Scientist: The target is 2-hydroxyacyl-CoA dehydratase from Treponema.

Target sequence: MIDISFLENLRREAYVEAAENYLSSANVIGIFGEDLPLDILYAYGLLPVPCEGTDSAIFKFGDMENVCDVIKSSVIYLKTDKCPILFSCSMYLIENTCTHFFNKLKENTDKKVILYKGKSELEKNIQEVYGKKFDNLKYLKAKEILDYIESVLKKIDEYSDLSAEEAFLLRYYTPYILDLERRKKYFDDICNSIKFKTEKNIIQKIIALCPRGSYKTILKEVKKEAYINPKENRVIRLCRGWNNADYGYKYCPYKYNMNVMYQED

Starting minibinder: DDDDDDDDEDKLWKIIRENFDDDDDDDEFYEYLLERFGRKLEKSGGEMTKDIVKKIEKLVKLILFFFKNFDDDDRDFDDDDEDD

Here is the predicted structure of the unmutated complex.
């Protein structure tokens, strides 16, 4: 049984920990999305922290038309300066799934905003913003831990009795354990506490359609639109975004409701 | 009572729970954050300049405001299933 209350509290702890690291080291980098080179970020001694954008409580402090709730929330937080994690970051790194999101964030902050398209631009900006050097030992260590965590998450999906929701919450909240050694220890403990089966599960996964959207909203919409290959009983979607210069908000799945889209390998 | 004695995460979780379950504990949480940030800065060899003091004050206020106004009311992060 996964302790959901503990998982939910990880975000609160991350807000305090990010502030600490901003004050002591100025090494905090905000991330939006999942397909990002965290191993490289840790190699530079940076502390990547998820920056969630679908907090509807912020909508009473502003509005923005013709954007999805993820963009709207993120922009209002930036403009009102009410998010401790966004304040603690010196730079933001965005998964290359929605050019519209990238443009709206870039327009609403003086901080550097990078759409991840490759290592070269990212590393150049890390050096300019943070003045830090790549450390190959940190890189290898981070890659080892991150690969281990992904292997445990896959094993949980395929061979545990955890619900799809519990497995999703593990993926959603554990990046808020910002220190990789602590995150590894958490997964060691979880792995030891779960009785793994020999028969592979028929898996239903809940995949965020956009960088770090609210899982409760996504789950409600996925249940309404639930589908899928009955033999696999599995729906895996990933927002492809409109990564060319088009107006992605017209095709963004967050416009009215979350839509499930194809997951990339 | 939660008596997790040696873990900074357990202490933070306990303080957060107590401060957001009790109406007049804002000052306790404020002092906790000031002490924690000051101690972290000292361990890193940083100096308590006027600029750093302003940053600490800003961050403590942001965290306190955020936990009181958004974390409790966030429809998407609250797992206790409030009534429809």
């Amino acid at each position: 049984m996964i302790d959901i209350s503990f998982l939910e509290n990880l975000r609160r702890e991350a807000y305090v920990e990010a502030a600490e690291n901003y004050l002591s080291s100025a090494n905090v980098i905000g991330i939006f999305g999942e397909d990002l080179p965290l191993d490289i970020l840790y190699a530079y001694g940076l502390l990547p922290v998820p920056c969630e954008g679908t907090d509807s409580a912020i909508f009473k402090f502003g509005d923005m038309e013709n954007v999805c709730d993820v963009i709207k929330s993120s922009v209002i937080y930036l403009k009102t300066d009410k998010c401790p994690i966004l304040f603690s970051c010196s730079m933001y790194l965005i998964e290359n799934t929605c050019t519209h999101f990238f443009n709206k964030l870039k327009e609403n902050t003086d901080k550097k905003v990078i759409l991840y398209k490759g290592k070269s631009e990212l590393e150049k900006n890390i050096q300019e913003v943070y003045g830090k050097k790549f450390d190959n030992l940190k890189y290898l260590k981070a890659k080892e831990i991150l690969d281990y965590i992904e292997s445990v998450l896959k094993k949980i999906d395929e061979y545990s009795d955890l619900s799809a929701e519990e497995a999703f919450l593990l993926r959603y909240y554990t990046p808020y354990i910002l220190d990789l050694e602590r995150r590894k220890k958490y997964f060691d403990d979880i792995c030891n506490s779960i009785k793994f089966k020999t028969e592979k599960n028929i898996i239903q996964k809940i995949i965020a359609l956009c960088p770090r959207g609210s899982y409760k909203t996504i789950l409600k919409e996925v249940k309404k639109e639930a589908y899928i290959n009955p033999k696999e009983n599995r729906v895996i979607r990933l927002c492809r975004g409109w990564n060319n210069a088009d107006y992605g908000y017209k095709y963004c799945p967050y416009k009215y409701n979350m839509n499930v889209m194809y997951q990339e390998d | 009572d939660d008596d997790d004695d040696d873990d900074d995460e357990d202490k933070l979780w306990k303080i957060i729970r107590e401060n957001f379950d009790d109406d007049d504990d804002d000052d306790e949480f404020y002092e906790y954050l000031l002490e924690r940030f000051g101690r972290k800065l000292e361990k890193s060899g940083g100096e308590m300049t006027k600029d750093i003091v302003k940053k600490i004050e800003k961050l403590v206020k942001l965290i306190l405001f955020f936990f009181k106004n958004f974390d409790d009311d966030d429809r998407d992060f609250d797992d206790d299933d409030e009534d429809d």

Colleague: Every structure and outcome here is computed, and none is measured.

Scientist: Does changing the binder's leucine 41 to histidine and serine 44 to leucine weaken or strengthen binding?

Colleague: It weakens predicted binding, so both are dropped. In helix 2, Leu41 grazes the target's Leu23 and Ser24, while histidine makes no lasting contact. Position 44 still touches Ser24, but binder Lys40 no longer does. A polar ring may suit this spot poorly, though either change could be responsible.

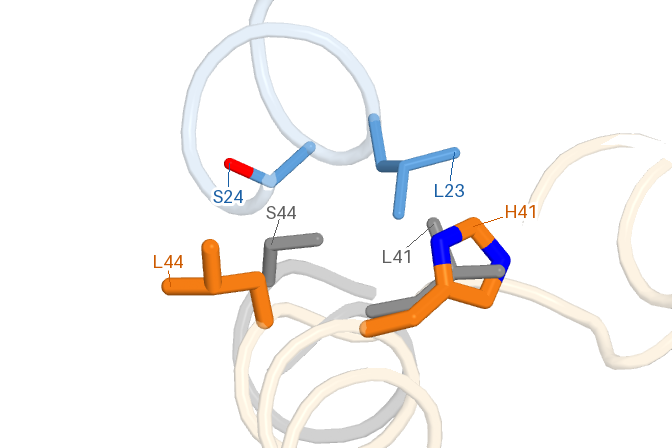
Leucine 41 to histidine and serine 44 to leucine near target Leu23 and Ser24, with old side chains gray, new ones orange and target residues blue. Only one of the repeated predictions is pictured each time, with dashes for its possible hydrogen bonds; the discussion ignores those that don't recur across predictions.

Scientist: Does phenylalanine 67 to tyrosine strengthen binding?

Colleague: No, predicted binding gets weaker. Phe67, in helix 3, rests against target Arg12 and Tyr15. Tyrosine hydrogen-bonds to the Arg12 backbone but loses Tyr15, and the binder shifts. Accommodating the hydroxyl may cost more than the bond returns.

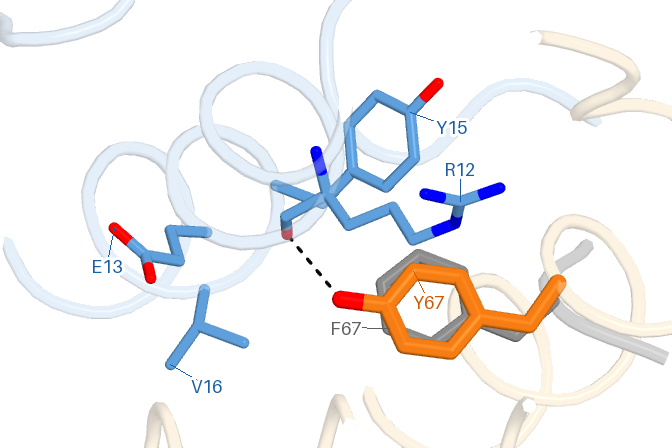
Phenylalanine 67 to tyrosine beside target Arg12 and Tyr15.

Scientist: Choose one label for leucine 62 to isoleucine: beneficial, detrimental or neutral.

Colleague: Beneficial, by prediction, and it joins the working design. This helix 3 position keeps target Lys82, Pro84 and Phe87 and adds Asp81, while binder Asp73 gains target Tyr215. Isoleucine is similarly hydrophobic but branches nearer the backbone, which may fit this surface more snugly.

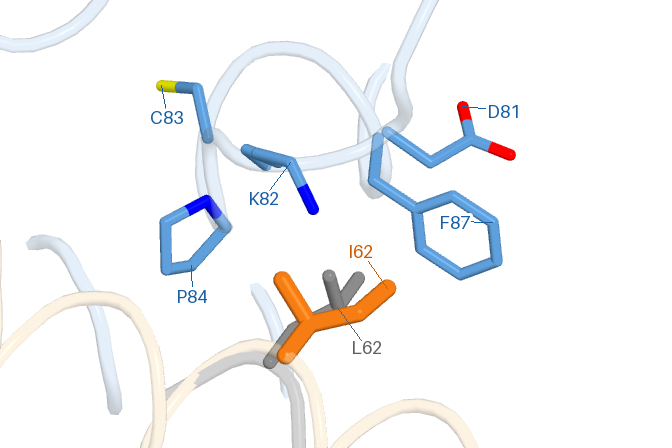
Leucine 62 to isoleucine among target Asp81, Lys82, Pro84 and Phe87.

Scientist: So if I introduce phenylalanine 66 to leucine and arginine 75 to lysine, does binding go down?

Colleague: No, the prediction holds steady, and neither is kept. Leu66 retains target Tyr15 and Pro84 but loses Tyr77. In the loop, Lys75 gives up arginine's salt bridge to target Asp55. The binder repositions, and its Trp13 gains target Phe6, Leu10 and Glu13, perhaps compensating.

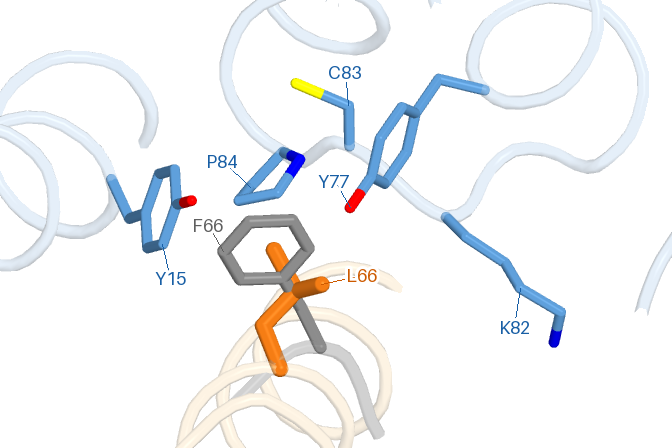
Phenylalanine 66 to leucine beside target Tyr15, Tyr77 and Pro84.

Scientist: Do glycine 46 to valine and aspartate 79 to phenylalanine weaken or strengthen binding?

Colleague: They strengthen it in the model, and both enter the working design. Neither original loop residue has a stable target contact. Now Val46 meets target Ser24, as does binder Leu41, and Phe79 lies against target Thr217. Extra nonpolar packing plausibly helps, but the credit can't be divided.

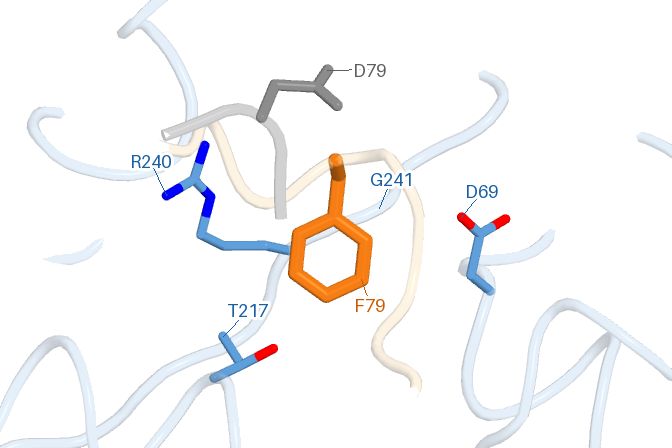
Aspartate 79 to phenylalanine near target Thr217, with the old binder laid onto the new pose.

Scientist: Does leucine 59 to phenylalanine strengthen binding?

Colleague: No, computed binding falls. Leu59, in helix 3, nestles among target Ala19, Tyr22, Leu23 and Phe87. The ring keeps these and reaches Ser88, but binder Lys55 loses target Tyr22 and binder Ile62 loses target Asp81. The added bulk probably displaces its neighbors.

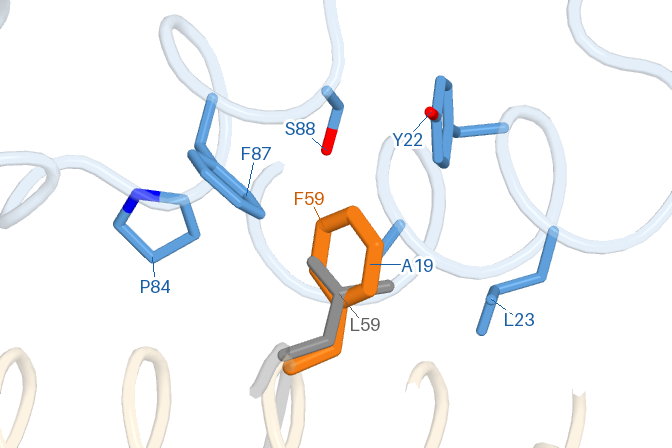
Leucine 59 to phenylalanine among target Ala19, Tyr22, Leu23, Phe87 and Ser88.

Scientist: How would you label arginine 36 to histidine with isoleucine 62 to tyrosine?

Colleague: Strongly detrimental, as predicted. Arg36, in helix 2, forms salt bridges with target Glu13 and Glu20; the shorter, mostly uncharged histidine only hydrogen-bonds to Glu20. Tyr62 hydrogen-bonds to target Lys82 but loses Asp81 and Phe87, and the binder moves. Lost charge pairing and poorer fit could both contribute.

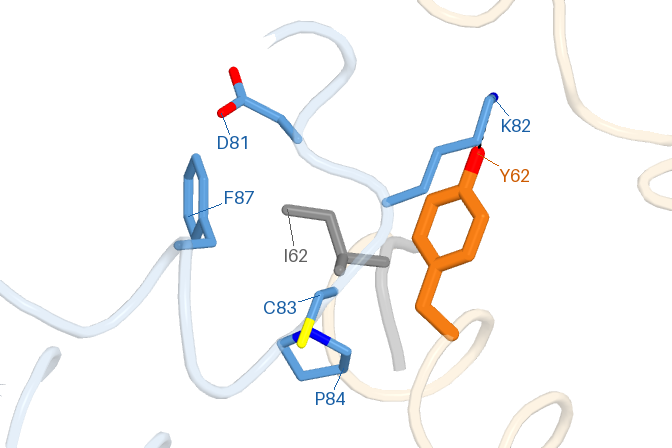
Isoleucine 62 to tyrosine beside target Asp81, Lys82, Pro84 and Phe87.

Scientist: If I change aspartate 71 to glutamate, does binding go down?

Colleague: No, it's expected to hold, and the aspartate stays. This loop residue has a salt bridge to target Arg12, which the longer glutamate fails to maintain. That pairing seems to contribute little, perhaps because water competes for it.

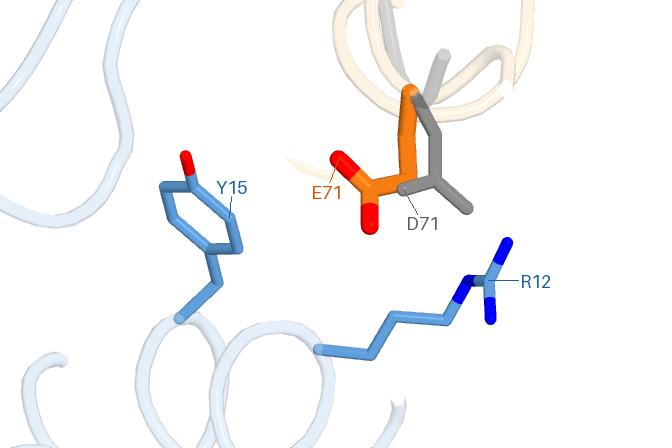
Aspartate 71 to glutamate near target Arg12 and Tyr15.

Scientist: Does isoleucine 52 to valine weaken or strengthen binding?

Colleague: Neither; the prediction is steady, so it isn't adopted. Ile52, in helix 3, only brushes target Leu23, so the shorter valine gives up little by losing touch.

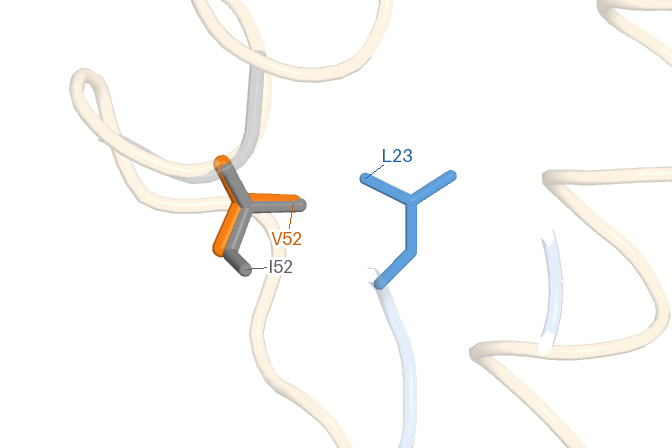
Isoleucine 52 to valine near target Leu23.

Scientist: Does phenylalanine 77 to leucine strengthen binding?

Colleague: No, modelled binding stays about the same, and Phe77 remains. Its ring skims target Gly53, Thr54 and Ser214, while leucine settles against Thr54. This loop position apparently doesn't need an aromatic.

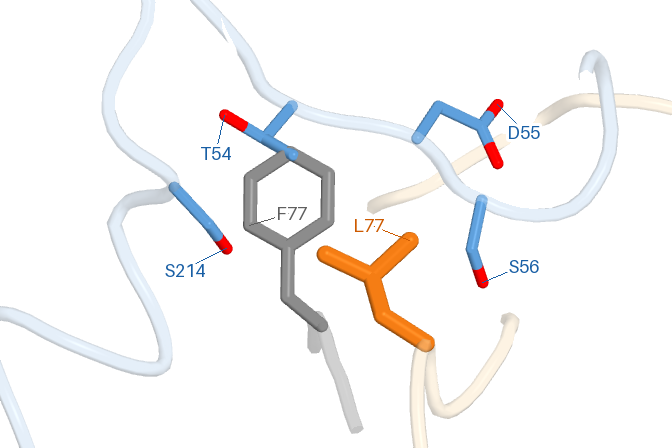
Phenylalanine 77 to leucine near target Thr54 and Ser214, with the old binder laid onto the new pose.

Scientist: Which label fits phenylalanine 67 to tyrosine with phenylalanine 70 to isoleucine?

Colleague: Detrimental, in the prediction. Tyr67 has no persistent target contact here. Phe70, in helix 3, spans target Ala57, Ile58, Phe61, Tyr77 and Lys82; isoleucine gains Asp55 but loses Ile58, Phe61 and Lys82. The ring seems to cover this patch better, but Tyr67 is unfavorable alone, so isoleucine's share is uncertain.

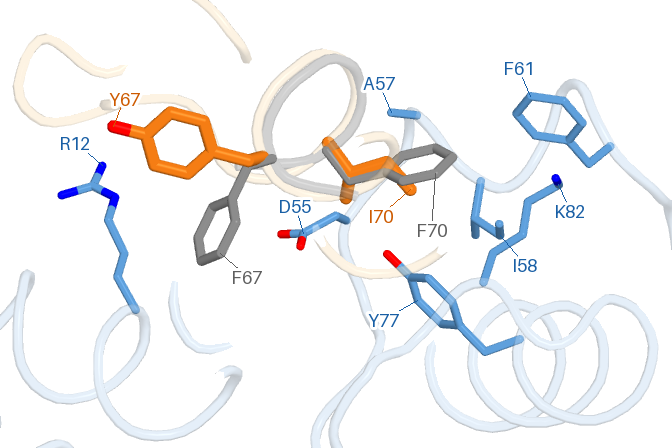
Phenylalanine 67 to tyrosine and phenylalanine 70 to isoleucine near target Arg12, Ile58, Phe61 and Tyr77.

Scientist: So if I introduce leucine 59 to tryptophan, does binding go down?

Colleague: Yes, it's predicted to drop. Tryptophan keeps leucine's partners and hydrogen-bonds to target Ser88, but binder Lys55 and Ile56 lose target Tyr22 and Leu23, respectively. As with phenylalanine, the site seems too tight for a ring.

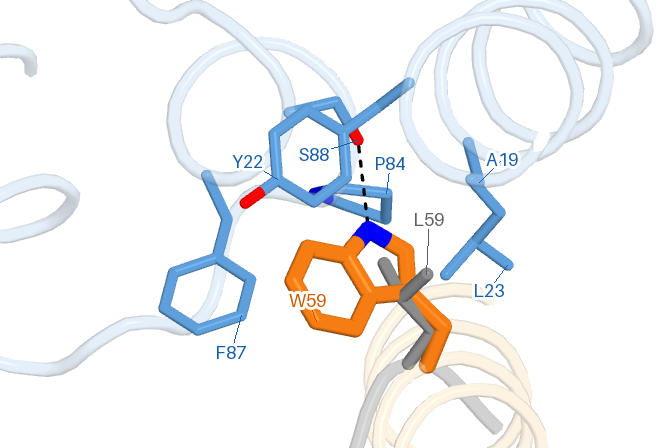
Leucine 59 to tryptophan among target Tyr22, Leu23, Phe87 and Ser88.

Scientist: Do isoleucine 62 to tyrosine and aspartate 80 to glutamine weaken or strengthen binding?

Colleague: They weaken predicted binding sharply. Tyr62 keeps target Asp81 and Phe87 but loses Lys82 and Pro84. In the loop, Gln80 gives up only a glancing contact with target Lys216. Both Tyr62 variants fare very poorly, making its bulk the likely cause, though neither isolates it.

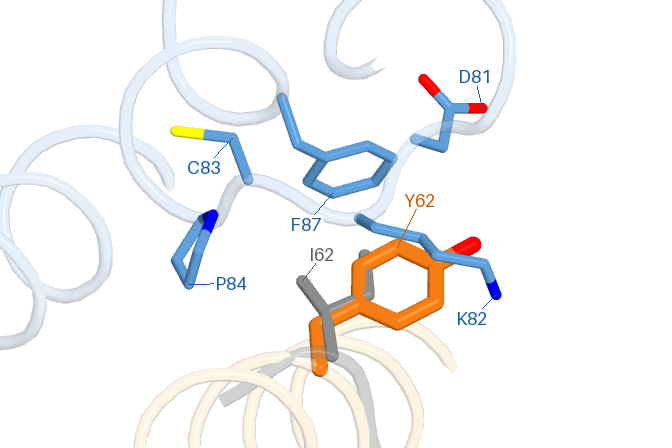
Isoleucine 62 to tyrosine among target Asp81, Lys82, Pro84 and Phe87.

Scientist: Do aspartate 71 to asparagine and phenylalanine 77 to leucine strengthen binding?

Colleague: No, the computed result is about level, and neither carries forward. Uncharged Asn71 loses the salt bridge to target Arg12, Leu77 again meets target Thr54, and binder Asp78 pairs with target Lys220. The Arg12 bridge again looks dispensable.

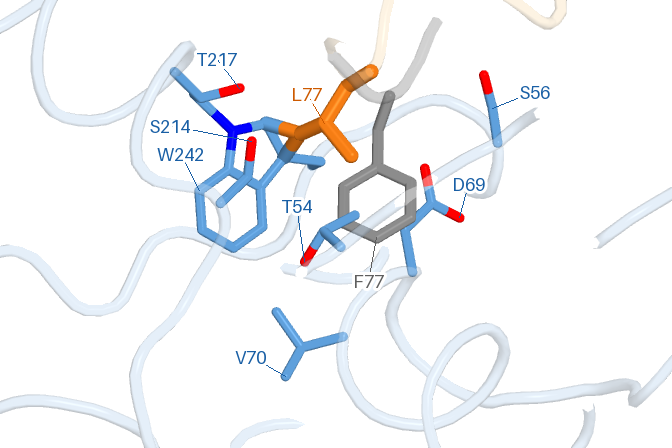
Phenylalanine 77 to leucine near target Thr54, Ser56 and Ser214.

Scientist: Is isoleucine 56 to asparagine beneficial, detrimental or neutral?

Colleague: Detrimental, according to the model. Both side chains touch target Leu23 from helix 3, but a polar amide is a poor partner for leucine, which probably explains the drop. Binder Leu41 also loses target Ser24, and binder Ile62 loses target Lys82.

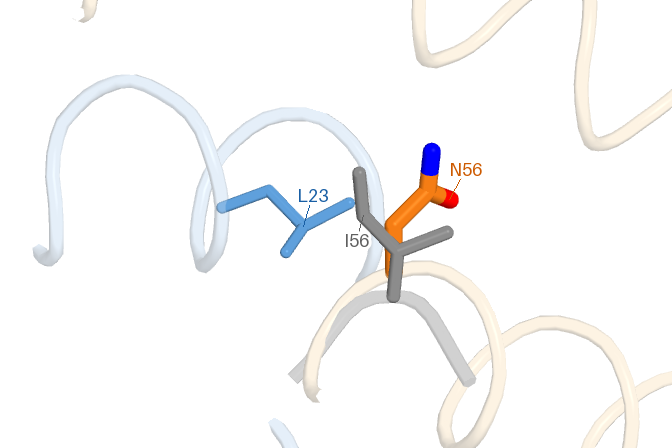
Isoleucine 56 to asparagine against target Leu23.

Scientist: If I introduce aspartate 8 to tyrosine and aspartate 76 to proline, does binding go down?

Colleague: No, predicted binding holds, and both are left out. In helix 1, Tyr8 removes a negative charge near target Glu20 but hardly reaches Glu13. In the loop, Asp76 grazes target Ser56 and Ser214, whereas proline leans on Tyr215 and Lys216. The contacts don't explain why this brings no gain.

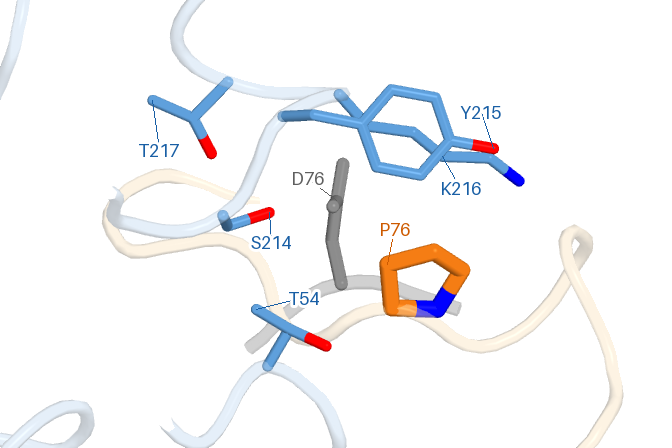
Aspartate 76 to proline near target Ser214, Tyr215 and Lys216.

Scientist: Which design comes out best?

Colleague: The one carrying leucine 62 to isoleucine, glycine 46 to valine and aspartate 79 to phenylalanine. It is predicted to bind far better than the start, with a confidently modelled interface.

Final sequence: DDDDDDDDEDKLWKIIRENFDDDDDDDEFYEYLLERFGRKLEKSGVEMTKDIVKKIEKLVKIILFFFKNFDDDDRDFDFDDEDD

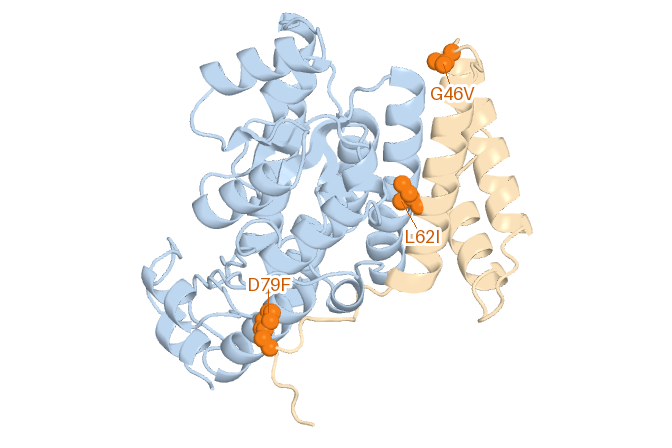
The final complex, with the target pale blue, the binder pale orange and side chains differing from the start as orange spheres.

Scientist: What does this target want from a binder?

Colleague: The predictions favor a closely fitted hydrophobic face on helix 3. That means aliphatic Ile56, Leu59 and Ile62 against target Tyr22, Leu23, Pro84 and Phe87, with Phe67 against target Arg12 and Tyr15. Less certainly, since they change only in pairs, they favor Phe70 on target Ile58 and Phe61, Arg36 between target Glu13 and Glu20, and nonpolar Val46 and Phe79 at target Ser24 and Thr217. Binder positions 52, 71 and 77 tolerate the changes tried.

They disfavor rings at binder position 59, asparagine at 56, tyrosine at 67 and probably tyrosine at 62. At those core positions, a new hydrogen bond doesn't appear to make up for poorer packing.